Q: A tryptophan on a strand stands out at this site on the target, a UDP-glycosyltransferases domain-containing protein from Malvaceae. What does a 67-residue minibinder need in order to sit there?

The target sequence is: MEDYKNASKHIVVLPFPFGTHTAPLLNIIHQLSDACPNTIFSFLSTQQSNNSNFPNKFHKIKPFNIWDGLPEGYIYRGDPNEPVEYFLKATPGNFIEAIGAVVAETGKPIDCLITDAFYAFGGDIADELNIPWVVLWTAAPRTLFVHAETDFIQVPT

The starting binder is: GKEEIILFFFFDFLRKIAKDALKEIKKRAKKKSNLPDDEIDELFEEFEKEAKDSLFKDSEEMLRFFQ

The predicted pose of the binder on its target:
């Protein structure tokens, strides 16, 4: 709470919360945090992903849990597609609900939305909030898109 | 084996999601940007190729996904 009050900018991050995909995106967020010391990041991921990626608290990157889309009592049956399909079906609603909760809890308006490239709906969310949308592609020598007002900006990794 | 086949289909599934998402992101970029459509196509060509050919290509990385 006090960290949010002291920050000049608030960025919300929507990762893909499965497997080893989350870690490269989170590493980029750490680099951005180091470069932008007056910015606070709200990292909206599943409880399982957050428990794995935030074993310790970090000052400028704060995890928040989102619904993972799994039905109550779900038991994994060995098909790795099944949890991903449930999760994707819950999107974007689970993210939208969590974004509202973050703003309500922190009192800090959102200045930018950063999303994994899997989430084409990120642009619609950013439009509704009237904020810039940044798309992160983690599989290539270029892992950061910046959605400027009139131009695309590529940032080298 | 059977687990290797399941993992292959899983990562093929993710590659298809990435490909579809890049298509929609590019379509939106063309609407929002003042850049010519062919310049936007060129900027996205590398990412589209990677989604098709390279994403999750390391079999050890795929296996570690569930460890």

A: Mutations in the binder's two helices and connecting loop offer clues. All structures and binding outcomes here are computational estimates, and none has been measured.

Q: Would Leu14Phe/Leu43Ala/Phe65Tyr be preferred over the starting design?

A: No, the start is predicted to bind better and stays the working design. The mutations add a ring to helix 1, and trim a leucine and add a hydroxyl on helix 2. Neither binder is placed reliably on the target, so contacts cannot explain the result.

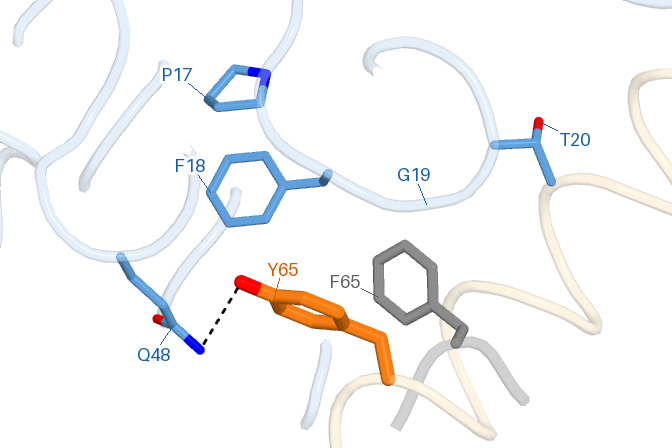
Binder mutation Phe65Tyr, old side chain gray and new orange, with target residues including Phe18, Gly19 and Thr20 in blue. In every panel, a dashed line is a polar contact in that particular model; the text follows the consensus of the predictions, so the two can differ.

Q: What does Phe10His/Asn34Arg/Glu61Leu do to the interaction?

A: It loosens the modelled interaction. A helix 1 ring becomes more polar, the loop gains a positive charge and helix 2 loses an acid, but the docking is too uncertain to say which matters.

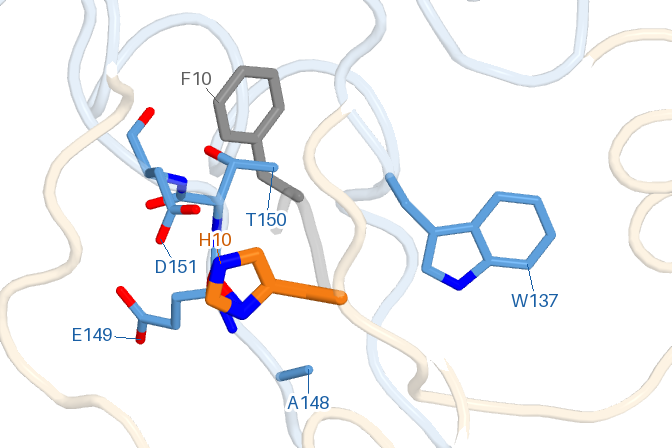
Phe10His, with the old binder overlaid on the new pose, near target Trp137, Ala148 and Glu149.

Q: With Phe13Glu, is binding tightened or loosened?

A: Loosened, going by the prediction. Putting a charge in place of a helix 1 ring may remove useful hydrophobic surface, though there is no dependable pose to confirm that.

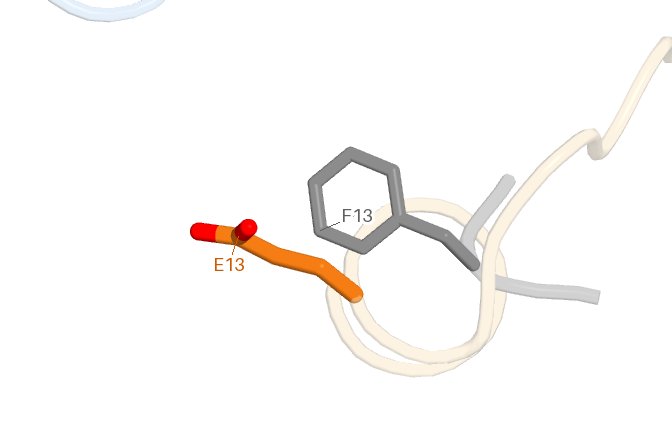
Phe13Glu, with the old binder overlaid on the new pose and no target residue near enough to draw.

Q: Does Ala21Val/Leu43Val/Phe65Tyr hold the target more tightly?

A: Seemingly not; its predicted grip loosens. Each helix receives a valine, whose branching near the backbone suits helices poorly. That is only a possible cause, since the binder's placement remains unresolved.

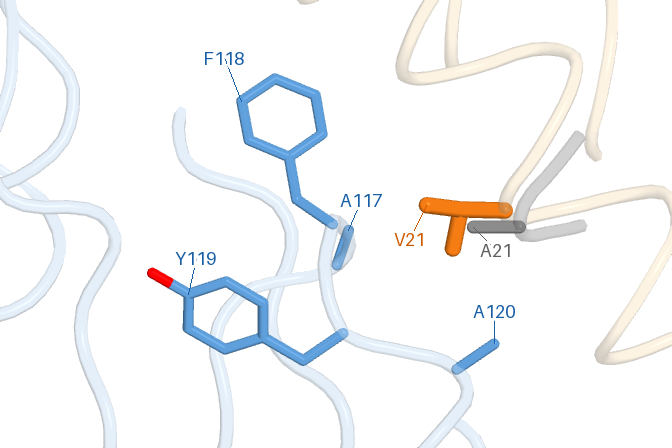
Ala21Val beside target Ala117, Phe118, Tyr119 and Ala120.

Q: Is Lys32Arg/Phe44Leu/Phe47Leu something I'd regret ordering?

A: Probably; computed binding gets worse. Helix 1 keeps its charge, while helix 2 gives up two aromatic rings. There are no trustworthy contacts to show why this hurts.

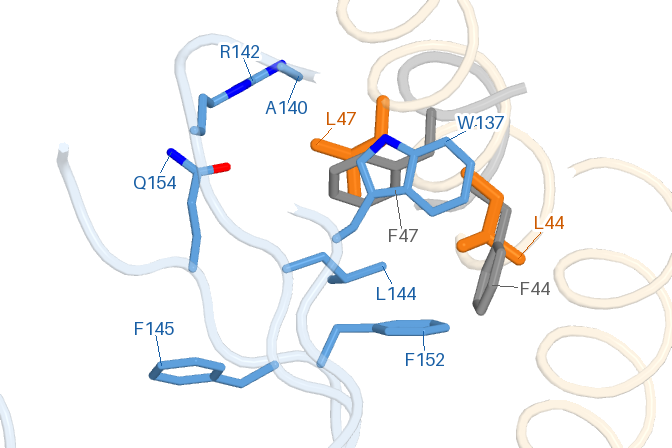
Phe47Leu and Phe44Leu with target residues including Trp137, Leu144 and Phe152.

Q: Up, down or flat: how does Ile6Tyr affect binding?

A: Flat, as predicted. A larger, hydroxyl-bearing side chain early in helix 1 leaves the docking just as unsettled.

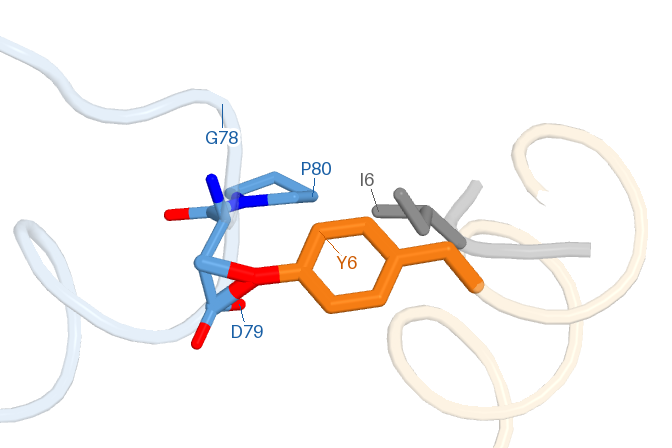
Ile6Tyr near target Gly78, Asp79 and Pro80.

Q: Would Ile6Phe be preferred over the working design?

A: No; neither is expected to bind better. A ring here seems to add little with or without the hydroxyl. The pose is still uncertain, and the start remains the working design.

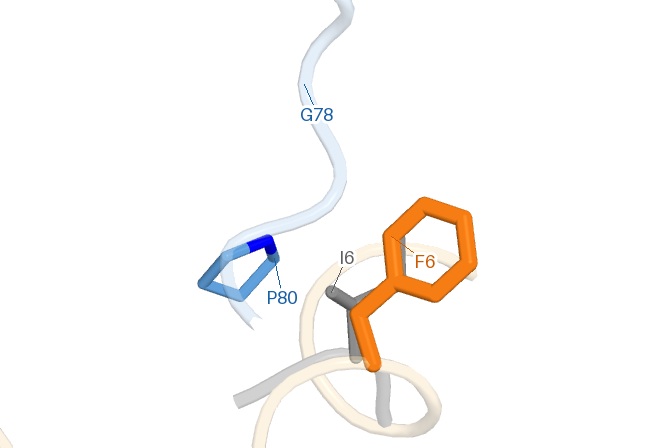
Ile6Phe near target Gly78 and Pro80.

Q: Say what Glu61Asp does to the interaction.

A: It tightens the predicted interaction greatly and enters the working design. This helix 2 acid keeps its charge but is one carbon shorter, and the binder now has a credible placement. Its Asp61 only grazes Thr20 in a target loop, too little contact to explain so large a gain.

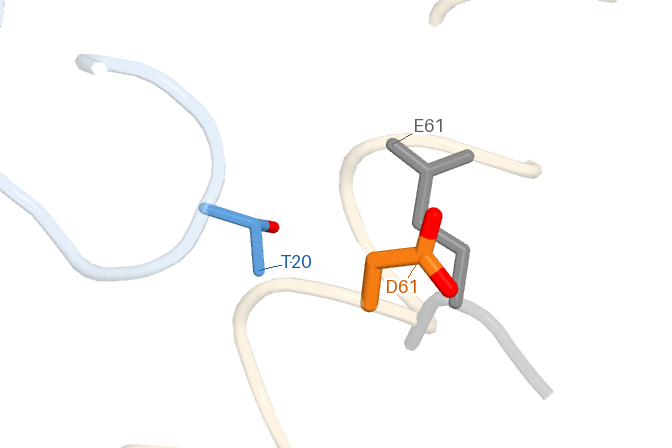
Glu61Asp beside target Thr20.

Q: Does Ala18Leu/Ala51Met/Phe65Ser tighten binding or loosen it?

A: It tightens it in the model, and all three mutations carry forward. On helix 1, Leu18 keeps the alanine's contacts with target Phe118 and Trp137 and also reaches Ala117. On helix 2, Met51 still meets target Trp137, while Ser65 just brushes target Gly19, where the old ring lay against Gly19 and Thr20.

Elsewhere, binder Phe10 gains target Asn81 and Val84, and binder Leu14 gains target Phe118. Fuller packing around the target's aromatic rings plausibly helps, though no single mutation can take the credit.

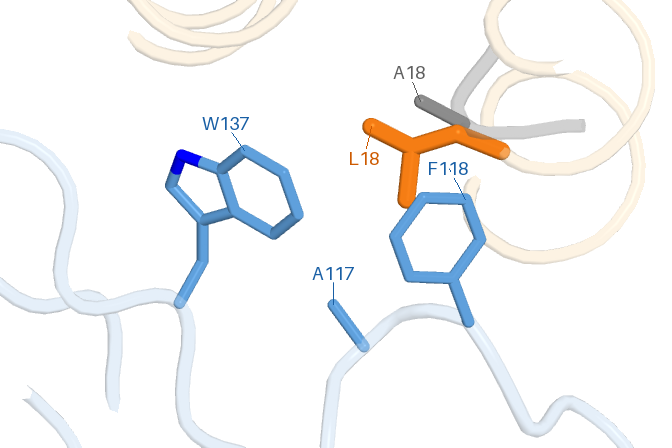
Ala18Leu with target Ala117, Phe118 and Trp137.

Q: Does Phe13Leu/Phe47Leu/Met62Ile grip the target more firmly?

A: Apparently not; the modelled grip weakens. Binder residue 13 trades target Asn81 for Leu88, and residue 47 keeps target Leu144 but loses Trp137. Binder Ile62 retains the methionine's partners, target Phe16, Phe18 and His21. A hydrogen bond that Asp61 makes to target Thr20 in the working design also disappears, so several causes are possible.

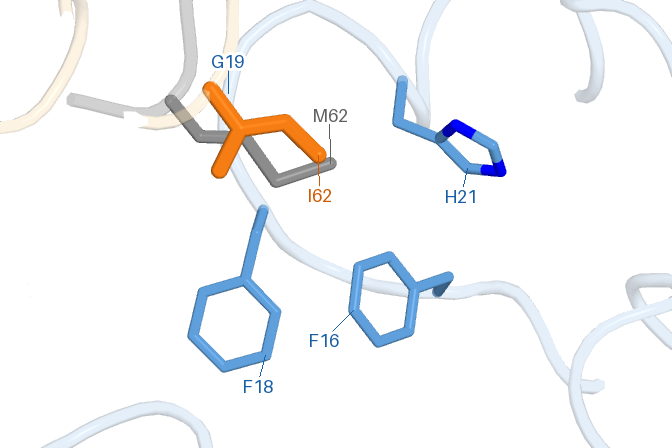
Met62Ile with target Phe16, Phe18, Gly19 and His21.

Q: Would I regret ordering Phe47Ile/Leu55Phe/Asp58Glu?

A: Probably; predicted binding gets far worse. Along helix 2, Ile47 keeps target Trp137 but loses Leu144, Phe55 leaves target Trp137 to skim His21 and Phe118, and Glu58 hydrogen-bonds to target Thr20 instead of His21. Binder Ser54 also loses its hydrogen bond to target Trp137. Together, the new shapes seem to spoil the fit around the tryptophan.

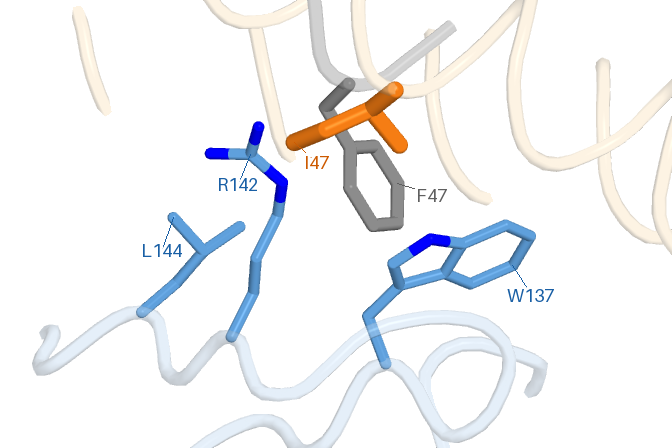
Phe47Ile with target Trp137, Arg142 and Leu144.

Q: Is binding up, down or flat with Leu18Ile/Lys32Ile/Phe66Leu?

A: Down, by the computation. Binder Ile18 keeps the same partners, but Ile32 loses the lysine's contact with target Ala148. Near the binder's end, Leu66 still touches target Tyr76, Pro80 and Pro83 but misses Phe18, perhaps lacking the ring's reach. A new hydrogen bond from binder Ser65 to the backbone of target Gly19 does not compensate.

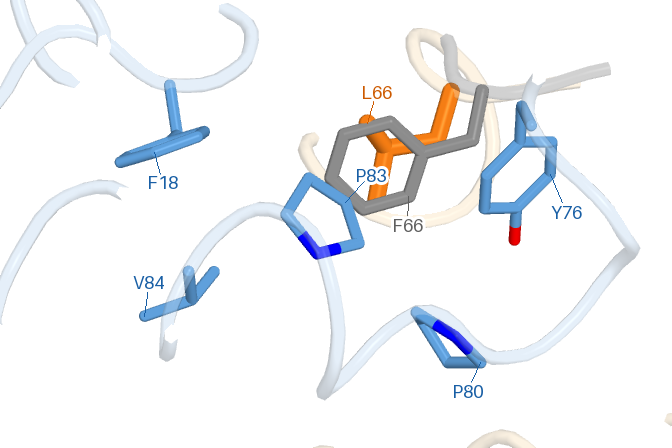
Phe66Leu with target Phe18, Tyr76, Pro80 and Pro83.

Q: Would Ala21Pro/Leu43Met/Phe47Tyr be preferred for engaging the target?

A: No, the working design is predicted to bind far better. Binder Pro21 still meets target Phe118 and Ala120, and binder Met43 still meets target Phe152. Binder Tyr47 leaves target Trp137, gaining Phe152 and a hydrogen bond to Gln154. The hydrogen bonds from binder Ser54 and Asp61 are lost too. Proline may distort helix 1, or the hydroxyl may draw the ring away; this trial cannot separate them.

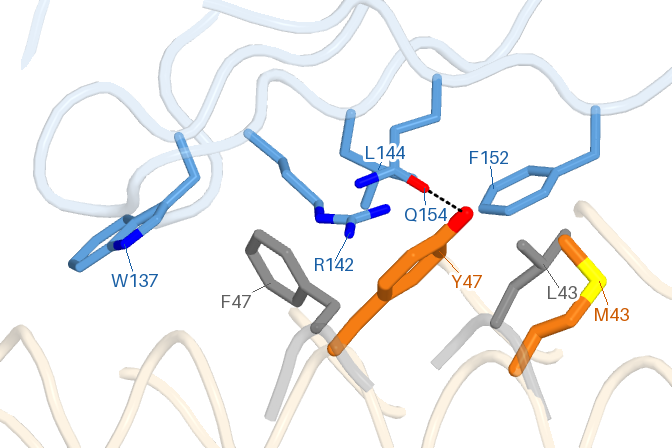
Phe47Tyr and Leu43Met with target Trp137, Leu144, Phe152 and Gln154.

Q: What happens to the interaction with Phe10Glu/Ile25Val/Met62Thr?

A: It loosens sharply in the prediction, and the binder no longer docks reliably. Beforehand, its Phe10 rests on target Pro80, Asn81 and Val84, its Ile25 on target Ala117 and Trp133, and its Met62 on target Phe16, Phe18 and His21. Charged or smaller replacements probably cover these largely nonpolar patches poorly.

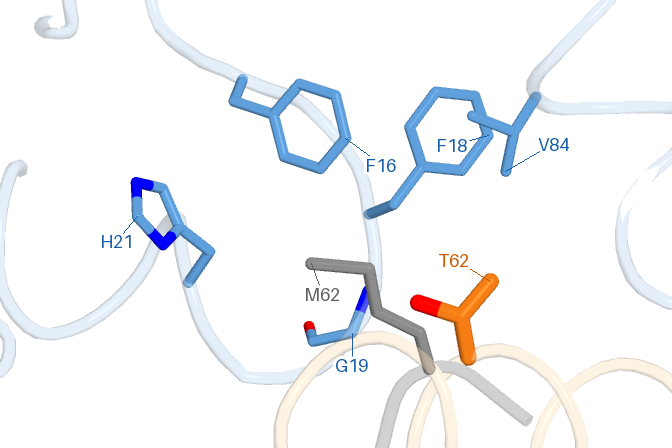
Met62Thr with target Phe16, Phe18, His21 and Val84.

Q: With Glu50Asp/Asp58Glu/Leu63Trp, is binding tightened or loosened?

A: Seemingly neither, as modelled, so the working design stays. On helix 2, Asp50 preserves the salt bridge to target Arg142, Glu58 the hydrogen bond to target His21, and Trp63 the contact with target Pro80. Extra contacts, including a salt bridge from binder Lys32 to target Asp127, bring no evident benefit.

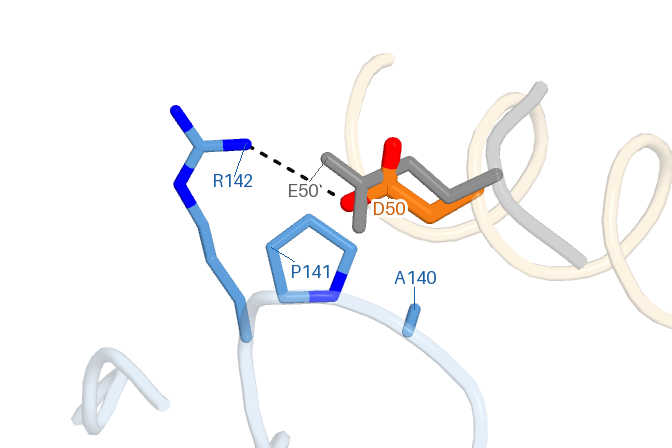
Glu50Asp with target Ala140, Pro141 and Arg142.

Q: Does Phe10Asn/Ile17Phe/Glu46Ile hold on more tightly?

A: Seemingly not; its computed grip is far looser and its placement becomes uncertain. In the working design, Ile17 sits against target Leu88 and Phe118, and Glu46 pairs with target Arg142. A ring might crowd the first spot, and isoleucine cannot form the salt bridge. Binder Phe10 also turns polar again, which is suggestive without isolating it.

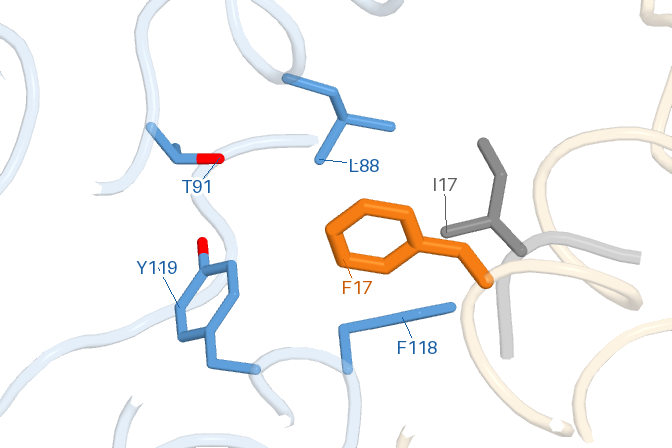
Ile17Phe with target Leu88, Thr91, Phe118 and Tyr119.

Q: Is Leu14Met/Ser33Lys/Glu50Ala an order I'd regret?

A: Not really; expected binding is about unchanged, and the working design stays. Binder Met14 adds target Phe16 and Val84 to its Phe118 contact, while loop residue 33 loses a faint touch on target Thr150. Binder Ala50 gives up the salt bridge to target Arg142, so that bridge is either dispensable or offset by the new packing.

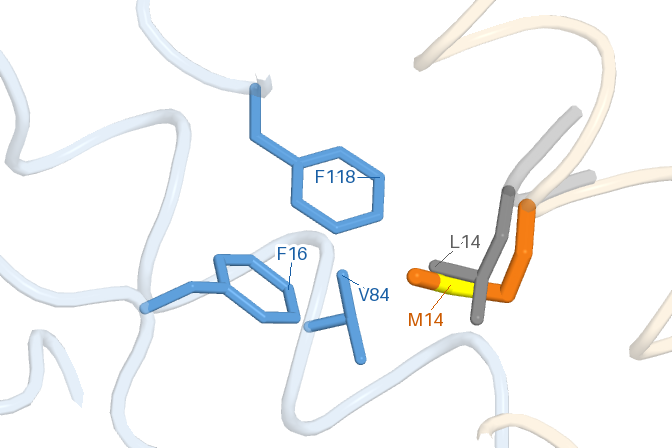
Leu14Met with target Phe16, Val84 and Phe118.

Q: Up, down or flat for Phe9Asn/Glu24Arg/Met62Ile?

A: Up, in the prediction, and this becomes the working design. The contacts do not explain it. Binder residue 9 still just brushes target Asn81, residue 24 still leans on target Ala120, and Ile62 keeps only target Phe18. Binder Lys32 also loses target Ala148. Removing a little-used ring, or reversing a charge near target Asp124, might help. Met62Ile also appears in an earlier losing trial, so it earns no separate credit.

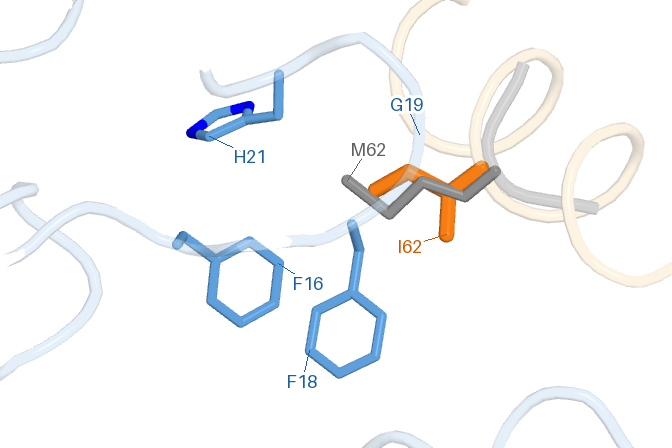
Met62Ile beside target Phe16, Phe18, Gly19 and His21.

Q: Would Arg24Tyr/Ser54Glu/Asp58Val be preferred over the working design?

A: No; neither is predicted to bind better. Binder Tyr24 adds packing against target Trp133 and a hydrogen bond to Asp124. Meanwhile, binder Glu54 reaches target Pro141 but loses the hydrogen bond to Trp137, and binder Val58 touches target His21 without hydrogen-bonding to it. The gains and losses may cancel.

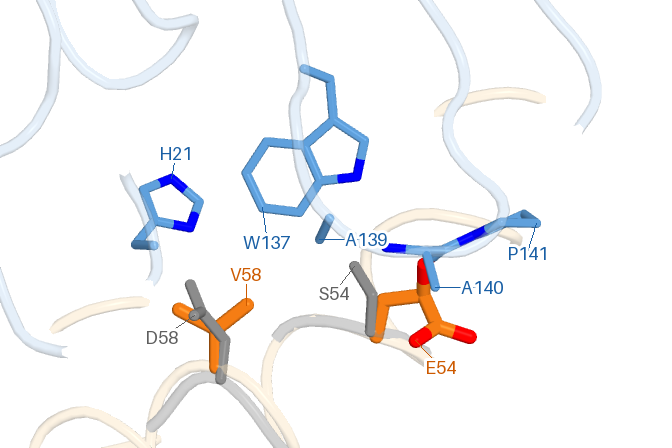
Ser54Glu and Asp58Val with target His21, Trp137, Ala139, Ala140 and Pro141.

Q: Which design comes out best overall?

A: The one carrying Glu61Asp, Ala18Leu/Ala51Met/Phe65Ser and Phe9Asn/Glu24Arg/Met62Ile. It is predicted to bind far better than the start, with a confidently modelled interface.

Its sequence is: GKEEIILFNFFDFLRKILKDALKRIKKRAKKKSNLPDDEIDELFEEFEKEMKDSLFKDSEDILRSFQ

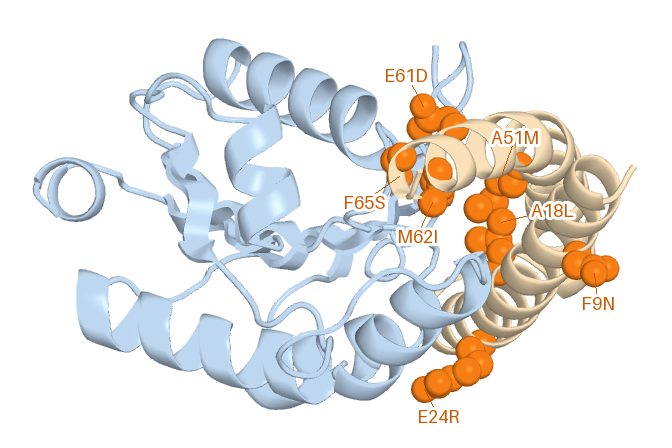
The final complex, target pale blue and binder pale orange, with side chains that differ from the start as orange spheres.

Q: So what does this target want from a binder?

A: The predictions favor hydrophobic cover around target Trp137 and Phe118, supplied by binder Ile17, Leu18, Ala21, Phe47, Met51 and Leu55. Among the side chains tried at binder position 47, only phenylalanine spans target Trp137 and Leu144. They also favor aromatic rings at binder positions 10, 13 and 66, against the target helix from Pro80 to Glu85, with nonpolar side chains at 25 for target Trp133 and at 62 for target Phe18.

Among polar residues, aspartate at binder position 61 is the only isolated predicted gain, and it ends up hydrogen-bonded to target Thr20. Binder Ser54 and Asp58 hydrogen-bond to target Trp137 and His21, and binder Arg28 and Glu50 pair with target Asp127 and Arg142, although 50, 54 and 58 tolerate change in some combinations.

The predictions disfavor polar replacements for binder Phe10, a charge at 13, swapping out Phe47 or Phe66, and proline within helix 1. Most of those warnings rest on combined mutations, so blame for any one position remains an inference.